User: The target is an SCP-like protein from Eubacteriales.

Target sequence: MVQLVNQEREKAGLQPLSISRSAEAAALIRSKEIENSFSHTRPNGSSFSTALKEQGVSYRSSGENIAWGQKTPEQVMQGWMNSPGHRANILNANFTAIGVGYYRNAAGVNYWTQLFIG

Starting binder sequence: SNDEKEAAKDAQRFHLAYRLFIKQARRRGVYFSRRRARRLVRRFVRRYKKSGKAGFVDPDEFERWMRRFVRRLVRRLR

Backbone model:
Amino acid sequence: MVQLVNQEREKAGLQPLSISRSAEAAALIRSKEIENSFSHTRPNGSSFSTALKEQGVSYRSSGENIAWGQKTPEQVMQGWMNSPGHRANILNANFTAIGVGYYRNAAGVNYWTQLFIG
Amino acid sequence: SNDEKEAAKDAQRFHLAYRLFIKQARRRGVYFSRRRARRLVRRFVRRYKKSGKAGFVDPDEFERWMRRFVRRLVRRLR
């Protein structure tokens, strides 16, 4: 996933994103939450960004991309890059780091999260 | 595996779609049995995938697709 993001950023002339382990932890939490509520608003009614705060992530800006049902990282990236708002997160020059979440439930359904921080 | 085990697995596979389906049906005053609702949600997912989409990336699009599906379904019941 992160390699695919940085490939798209390189094509656009952008610096690669580094991996944030704390954002990665938040993204895993979000991937599990979106199984029950496919929304940037968390099940408790708060913004997705509170998941970053809970993991102690320090940032000036953040973004979130979420998805479900795709079988591969390549399919998910294609879907996001073909969606202007999601593409804008991937290609945002103000972001410096990313955390990626992936959760496969017992029935084999995949849930995907990208959390961007700058 | 027994019918109850398969039903639990189906509910877990399509949990998001099932919840939204029930919500959209109730807004239109229509009730489906649990078994029928699961069958209809599987049809929804198959139709979405046949449209060339591998999955959902946009919460608003997901809701629009389900709303359209339920609206068409309710019209056929009348």

Expert: All structures and binding effects discussed here are model predictions, not experimental findings.

User: What does the binder mutation D58L do in the first trial?

Expert: D58L is predicted to bind much more weakly. Asp58, in a binder loop, rests against the target's His86, whereas the leucine variant has no reliable placement on the target. A hydrophobic side chain may be a poor substitute for an acid beside this histidine.

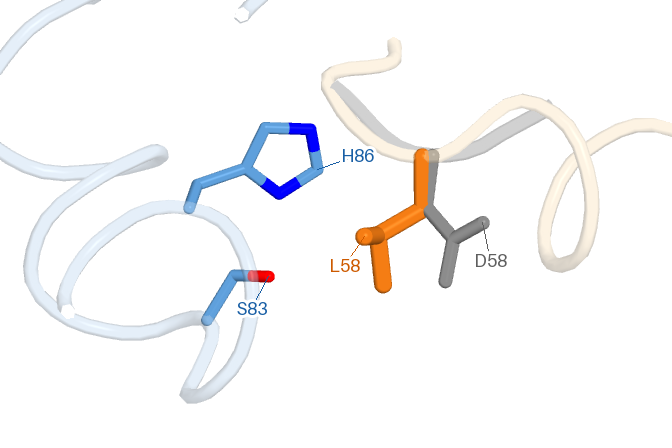
D58L near target Ser83 and His86, with the old side chain gray, the new one orange and target residues blue. Each close-up shows one of several predicted models, with close polar atoms joined by dashes; the text follows the consensus of the predictions, so the two can differ.

User: How about P59W/F62Y, in helix 3?

Expert: The calculation strongly disfavors this pair. Binder Pro59 sits against target Phe38 and Ile66, and binder Phe62 against target Phe38 and Trp68. After mutation, the binding arrangement is uncertain. This hydrophobic patch may lack room for larger side chains, though neither mutation is isolated.

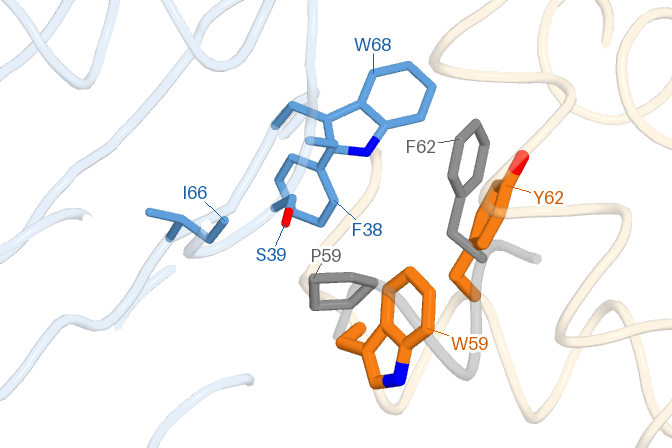
P59W/F62Y with target Phe38, Ile66 and Trp68.

User: And Q12W/L16W, in helix 1?

Expert: Predicted binding is far worse. Binder Gln12 contacts target Asn105 and Ala107, while binder Leu16 lies against target Glu35, Asn36, Ser37 and Trp68. With two tryptophans, no dependable complex emerges, perhaps because their bulk keeps the helix from settling.

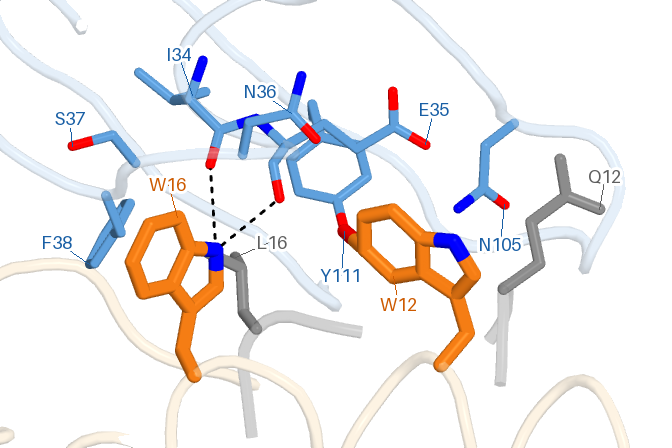
Q12W/L16W near target Glu35, Asn36, Ser37 and Asn105.

User: What happens with K5D?

Expert: K5D is predicted to bind more tightly and becomes the current lead. Lys5 in helix 1 has no lasting partner, but aspartate forms a salt bridge with target Lys71, plausibly replacing charge repulsion with attraction. Binder Lys9 also gains contact with target Trp68 and Gly69, and binder Gln12 hydrogen-bonds to the target's Glu35 backbone while leaving Ala107.

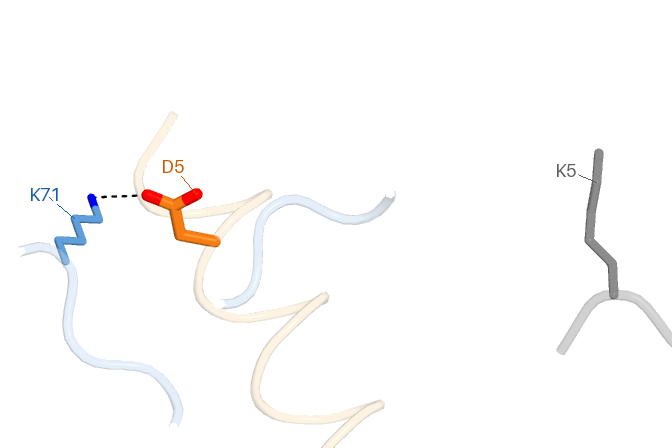
K5D beside target Lys71, with the old binder overlaid on the new pose.

User: What does R19S do on that background?

Expert: The calculation favors R19S, so it joins K5D in the current lead. Arg19 in helix 1 hydrogen-bonds to the backbone of target Asn36, a residue that serine only grazes. Meanwhile, the binder's loop residue Phe56 trades target Trp68 for Gly79, Trp80 and His86. That rearrangement, or shedding a long charged side chain, may outweigh the lost bond.

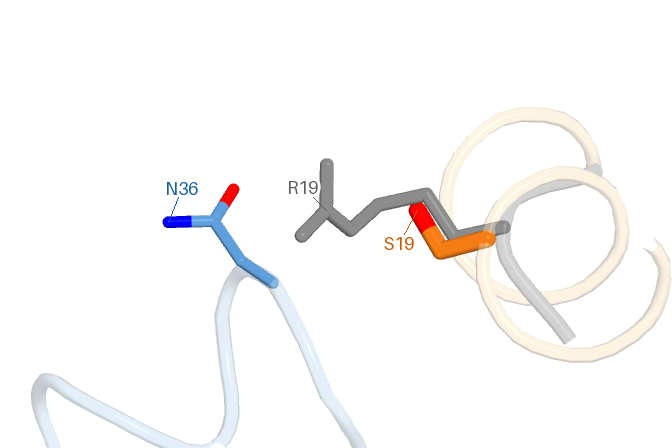
R19S next to target Asn36.

User: How does L16I fare?

Expert: It is predicted to bind worse than the current lead. Binder Leu16 touches target Asn36, Phe38 and Trp68; isoleucine keeps the aromatic partners but loses Asn36. The hydrogen bond from binder Glu63 to target Ser39 also disappears. Branching nearer the backbone may fit this surface less well.

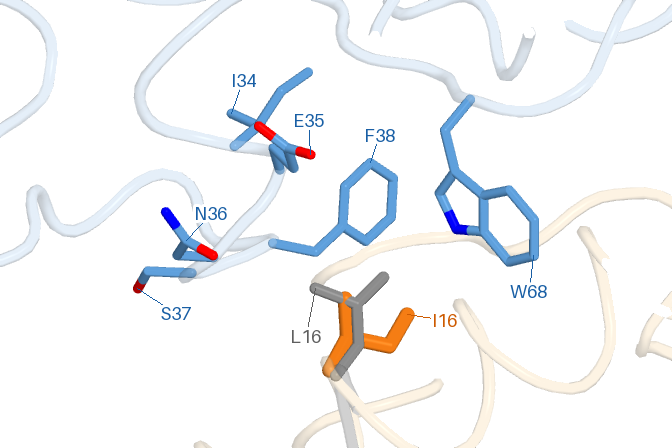
L16I with target Asn36, Phe38 and Trp68.

User: What about D58N?

Expert: D58N is predicted to destabilize the complex greatly. Asparagine meets target His86 just as aspartate does, so the contacts do not explain the result. Since both leucine and asparagine fare poorly here, the negative charge may matter.

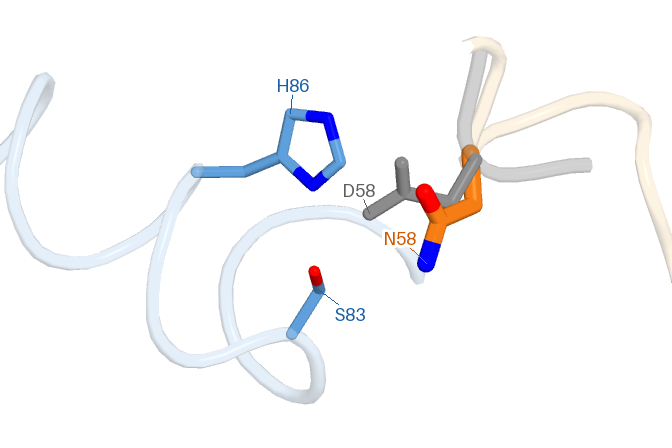
D58N beside target Ser83 and His86.

User: And P59S?

Expert: Much weaker binding is predicted. In the current lead, Pro59 nestles against target Phe38, His40 and Ile66, but the serine variant cannot be placed with confidence. Proline's compact, rigid ring probably supplies both a nonpolar contact and the local backbone shape.

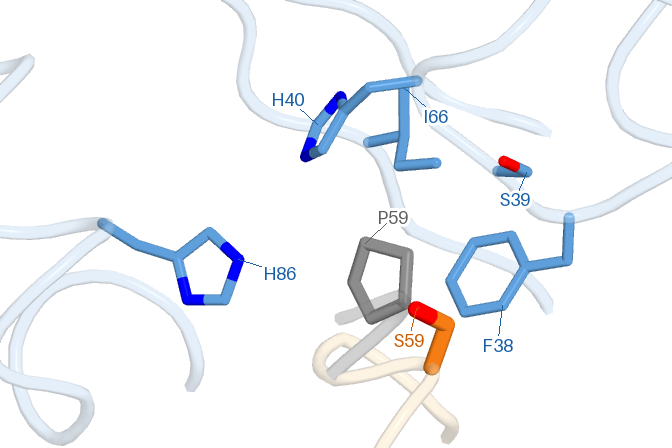
P59S with target Phe38, His40 and Ile66.

User: What is the effect of A8Q?

Expert: A8Q is heavily disfavored by the calculation. Ala8 in helix 1 lightly brushes target Ala107 and Val109, while glutamine finds no stable partner. Binder Asp5 loses its salt bridge, and binder Phe56 returns to target Trp68 from Gly79 and Trp80. A longer side chain may disturb how the helix sits.

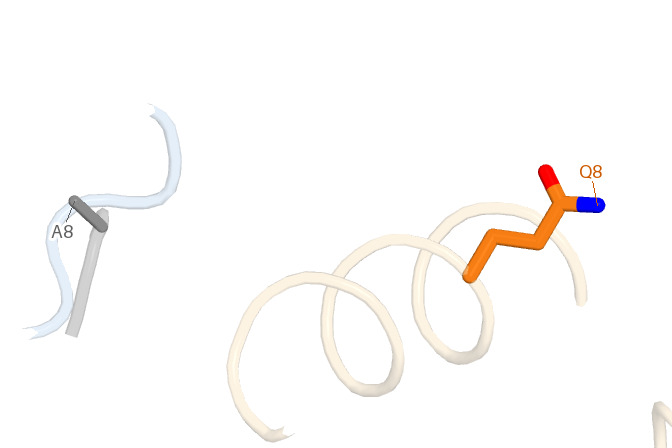
A8Q, with the old binder overlaid on the new pose and no target residue near enough to draw.

User: How does A8K/L16F compare with the current lead?

Expert: It is predicted to bind far worse. Binder Lys8 gains a hydrogen bond to the target's Ala107 backbone, and binder Phe16 keeps target Phe38 and Trp68 while exchanging Asn36 for Glu35. However, binder His15 and Glu63 lose their hydrogen bonds to target Asn36 and Ser39, respectively. The new contacts seem to come at the expense of existing ones.

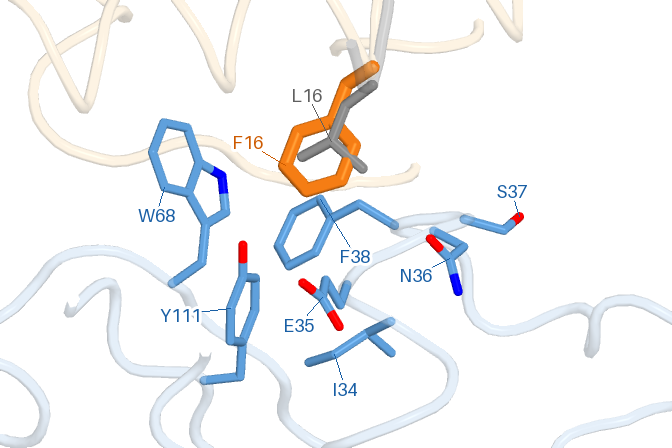
L16F among target Glu35, Asn36, Phe38 and Trp68.

User: What comes of A8I/E63M?

Expert: The pair is predicted to destabilize the complex severely, and no clear binding geometry remains. Methionine cannot reproduce the hydrogen bond from Glu63 in helix 3 to target Ser39, and isoleucine adds bulk where binder Ala8 skims the target. Either or both could be responsible.

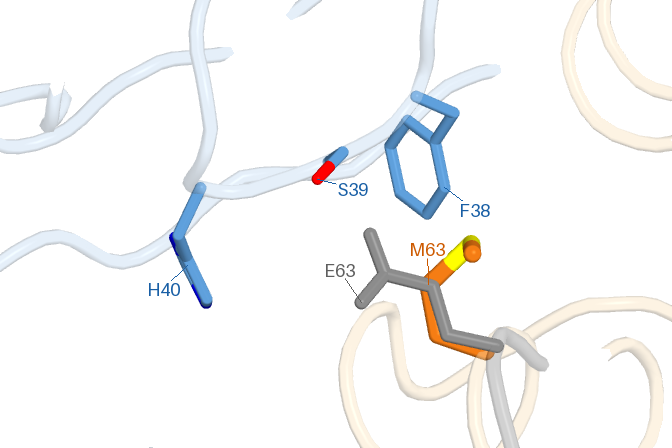
E63M near target Phe38, Ser39 and His40, with the variant overlaid on the earlier design's pose.

User: And A8G/L16V?

Expert: This variant is predicted to bind much more weakly. Glycine makes no persistent contact, and valine keeps target Trp68 but loses Asn36 and Phe38. The binder shifts, giving up its Asp5 salt bridge and its Lys9 contacts with target Trp68 and Gly69. Both replacements are smaller and less helix-friendly, which may contribute.

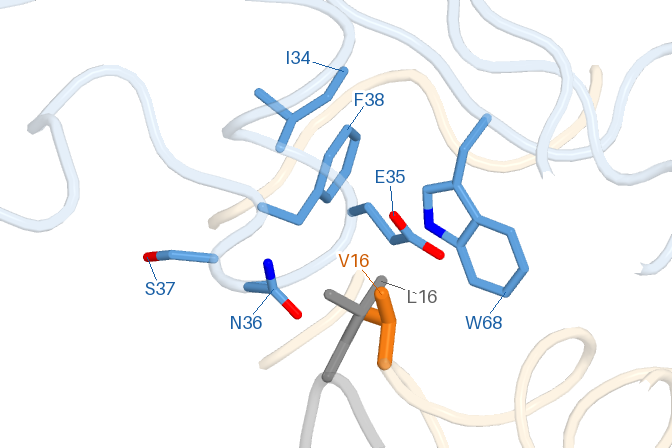
L16V with target Asn36, Phe38 and Trp68.

User: What does Q12W/F56T do?

Expert: The calculation disfavors it by a wide margin. In the current lead, Gln12 hydrogen-bonds to the target's Glu35 backbone and Tyr111, and binder Phe56 lies against target Gly79, Trp80 and His86. The variant has no trustworthy placement, possibly because it lacks the glutamine amide, the phenylalanine ring or both.

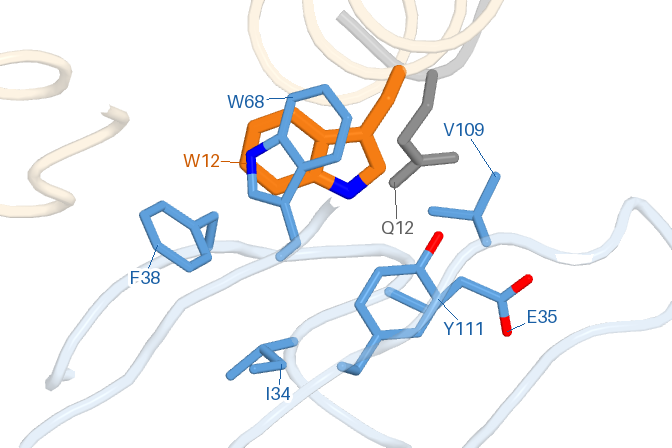
Q12W near target Glu35, Trp68 and Tyr111, with the variant overlaid on the earlier design's pose.

User: How does the D60Y trial turn out?

Expert: D60Y is predicted to bind far worse. Asp60 in helix 3 only just reaches target His40, and tyrosine makes fuller contact with it. That does not account for the decline; losing the acid might.

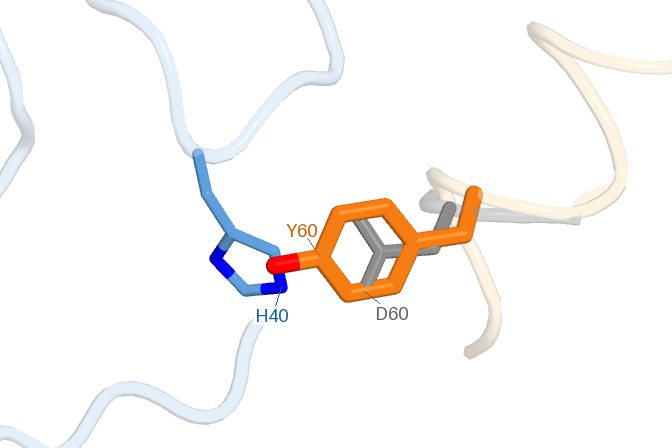
D60Y beside target His40.

User: And D60P at the same position?

Expert: It is predicted to destabilize the complex sharply. The light contact with target His40 gives way to an uncertain binding arrangement. Proline may strain the backbone, but like tyrosine it also removes the negative charge, a possible common cause.

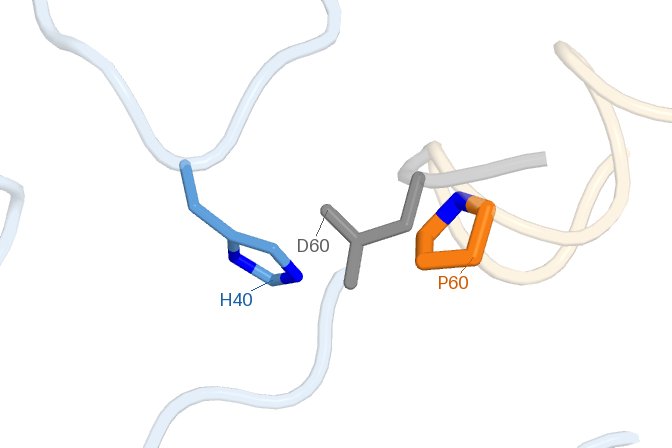
D60P beside target His40.

User: What about Q12L/H15L?

Expert: Binding is predicted to be much weaker, with no well-defined complex. Leucine side chains cannot make the hydrogen bonds that binder Gln12 forms with target Glu35 and Tyr111, or binder His15 with target Asn36. This stretch appears to need polar groups, although the two effects cannot be separated.

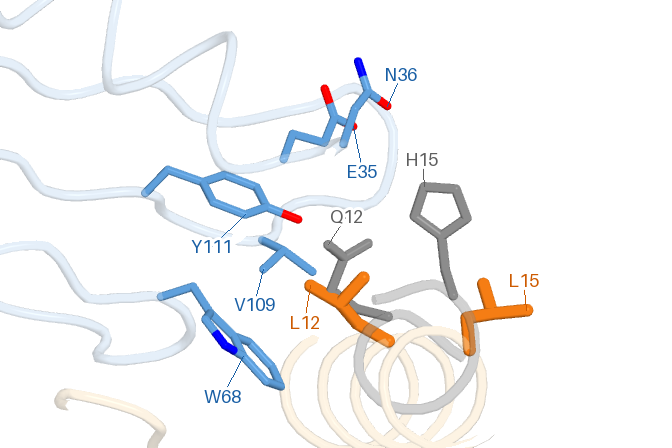
Q12L/H15L with target Glu35, Asn36 and Tyr111.

User: What happens with R13L/S19N?

Expert: R13L/S19N is predicted to stabilize the complex and becomes the current lead. In helix 1, Leu13 rests on target Trp68 as arginine does, and may offer the ring a better nonpolar partner. Binder Asn19 restores the hydrogen bond to the target's Asn36 backbone with a shorter, neutral alternative to the starting arginine. Binder Val57 also gains contact with target Trp68. Neither mutation can be credited alone.

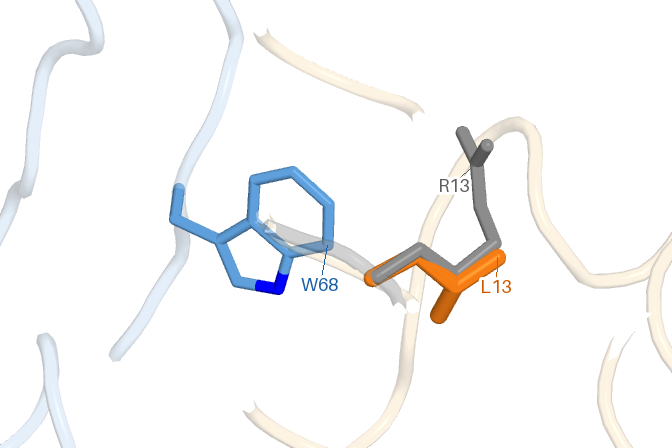
R13L against target Trp68.

User: Which design is best overall?

Expert: The current lead, carrying K5D/R13L/R19N relative to the start. It is predicted to bind far better than the starting binder, and its interface is modelled with confidence.

Its sequence: SNDEDEAAKDAQLFHLAYNLFIKQARRRGVYFSRRRARRLVRRFVRRYKKSGKAGFVDPDEFERWMRRFVRRLVRRLR

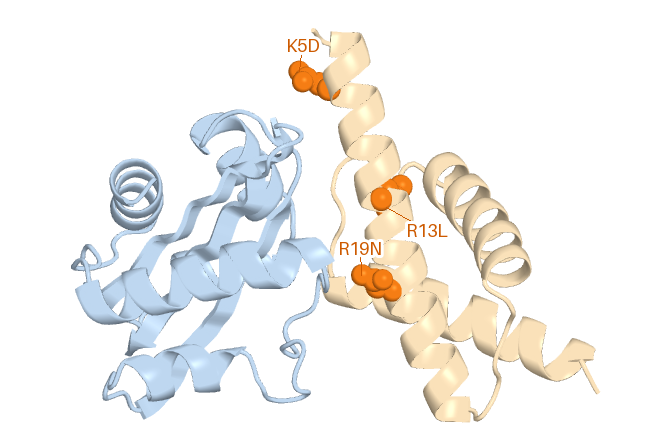
The final complex, with the target pale blue, the binder pale orange and side chains that differ from the start as orange spheres.

User: What does this target want from a binder?

Expert: The predictions favor well-fitted nonpolar side chains around target Phe38 and Trp68, supplied by binder Leu13, Leu16, Val57 and Pro59. The binder's aromatic Phe56 covers target Gly79, Trp80 and His86.

Around that core, they favor an acid at binder position 5 facing target Lys71, along with hydrogen-bonding side chains. Binder Gln12 pairs with target Glu35 and Tyr111, binder His15 and Asn19 with target Asn36, and binder Glu63 with target Ser39.

They also favor keeping binder Ala8, Asp58 and Asp60, despite their sparse contacts. They argue against removing those acids, replacing Pro59 or reshaping Leu16. On the evidence of paired mutations, they also disfavor exchanging the binder's hydrogen-bonding residues for bulky or hydrophobic ones.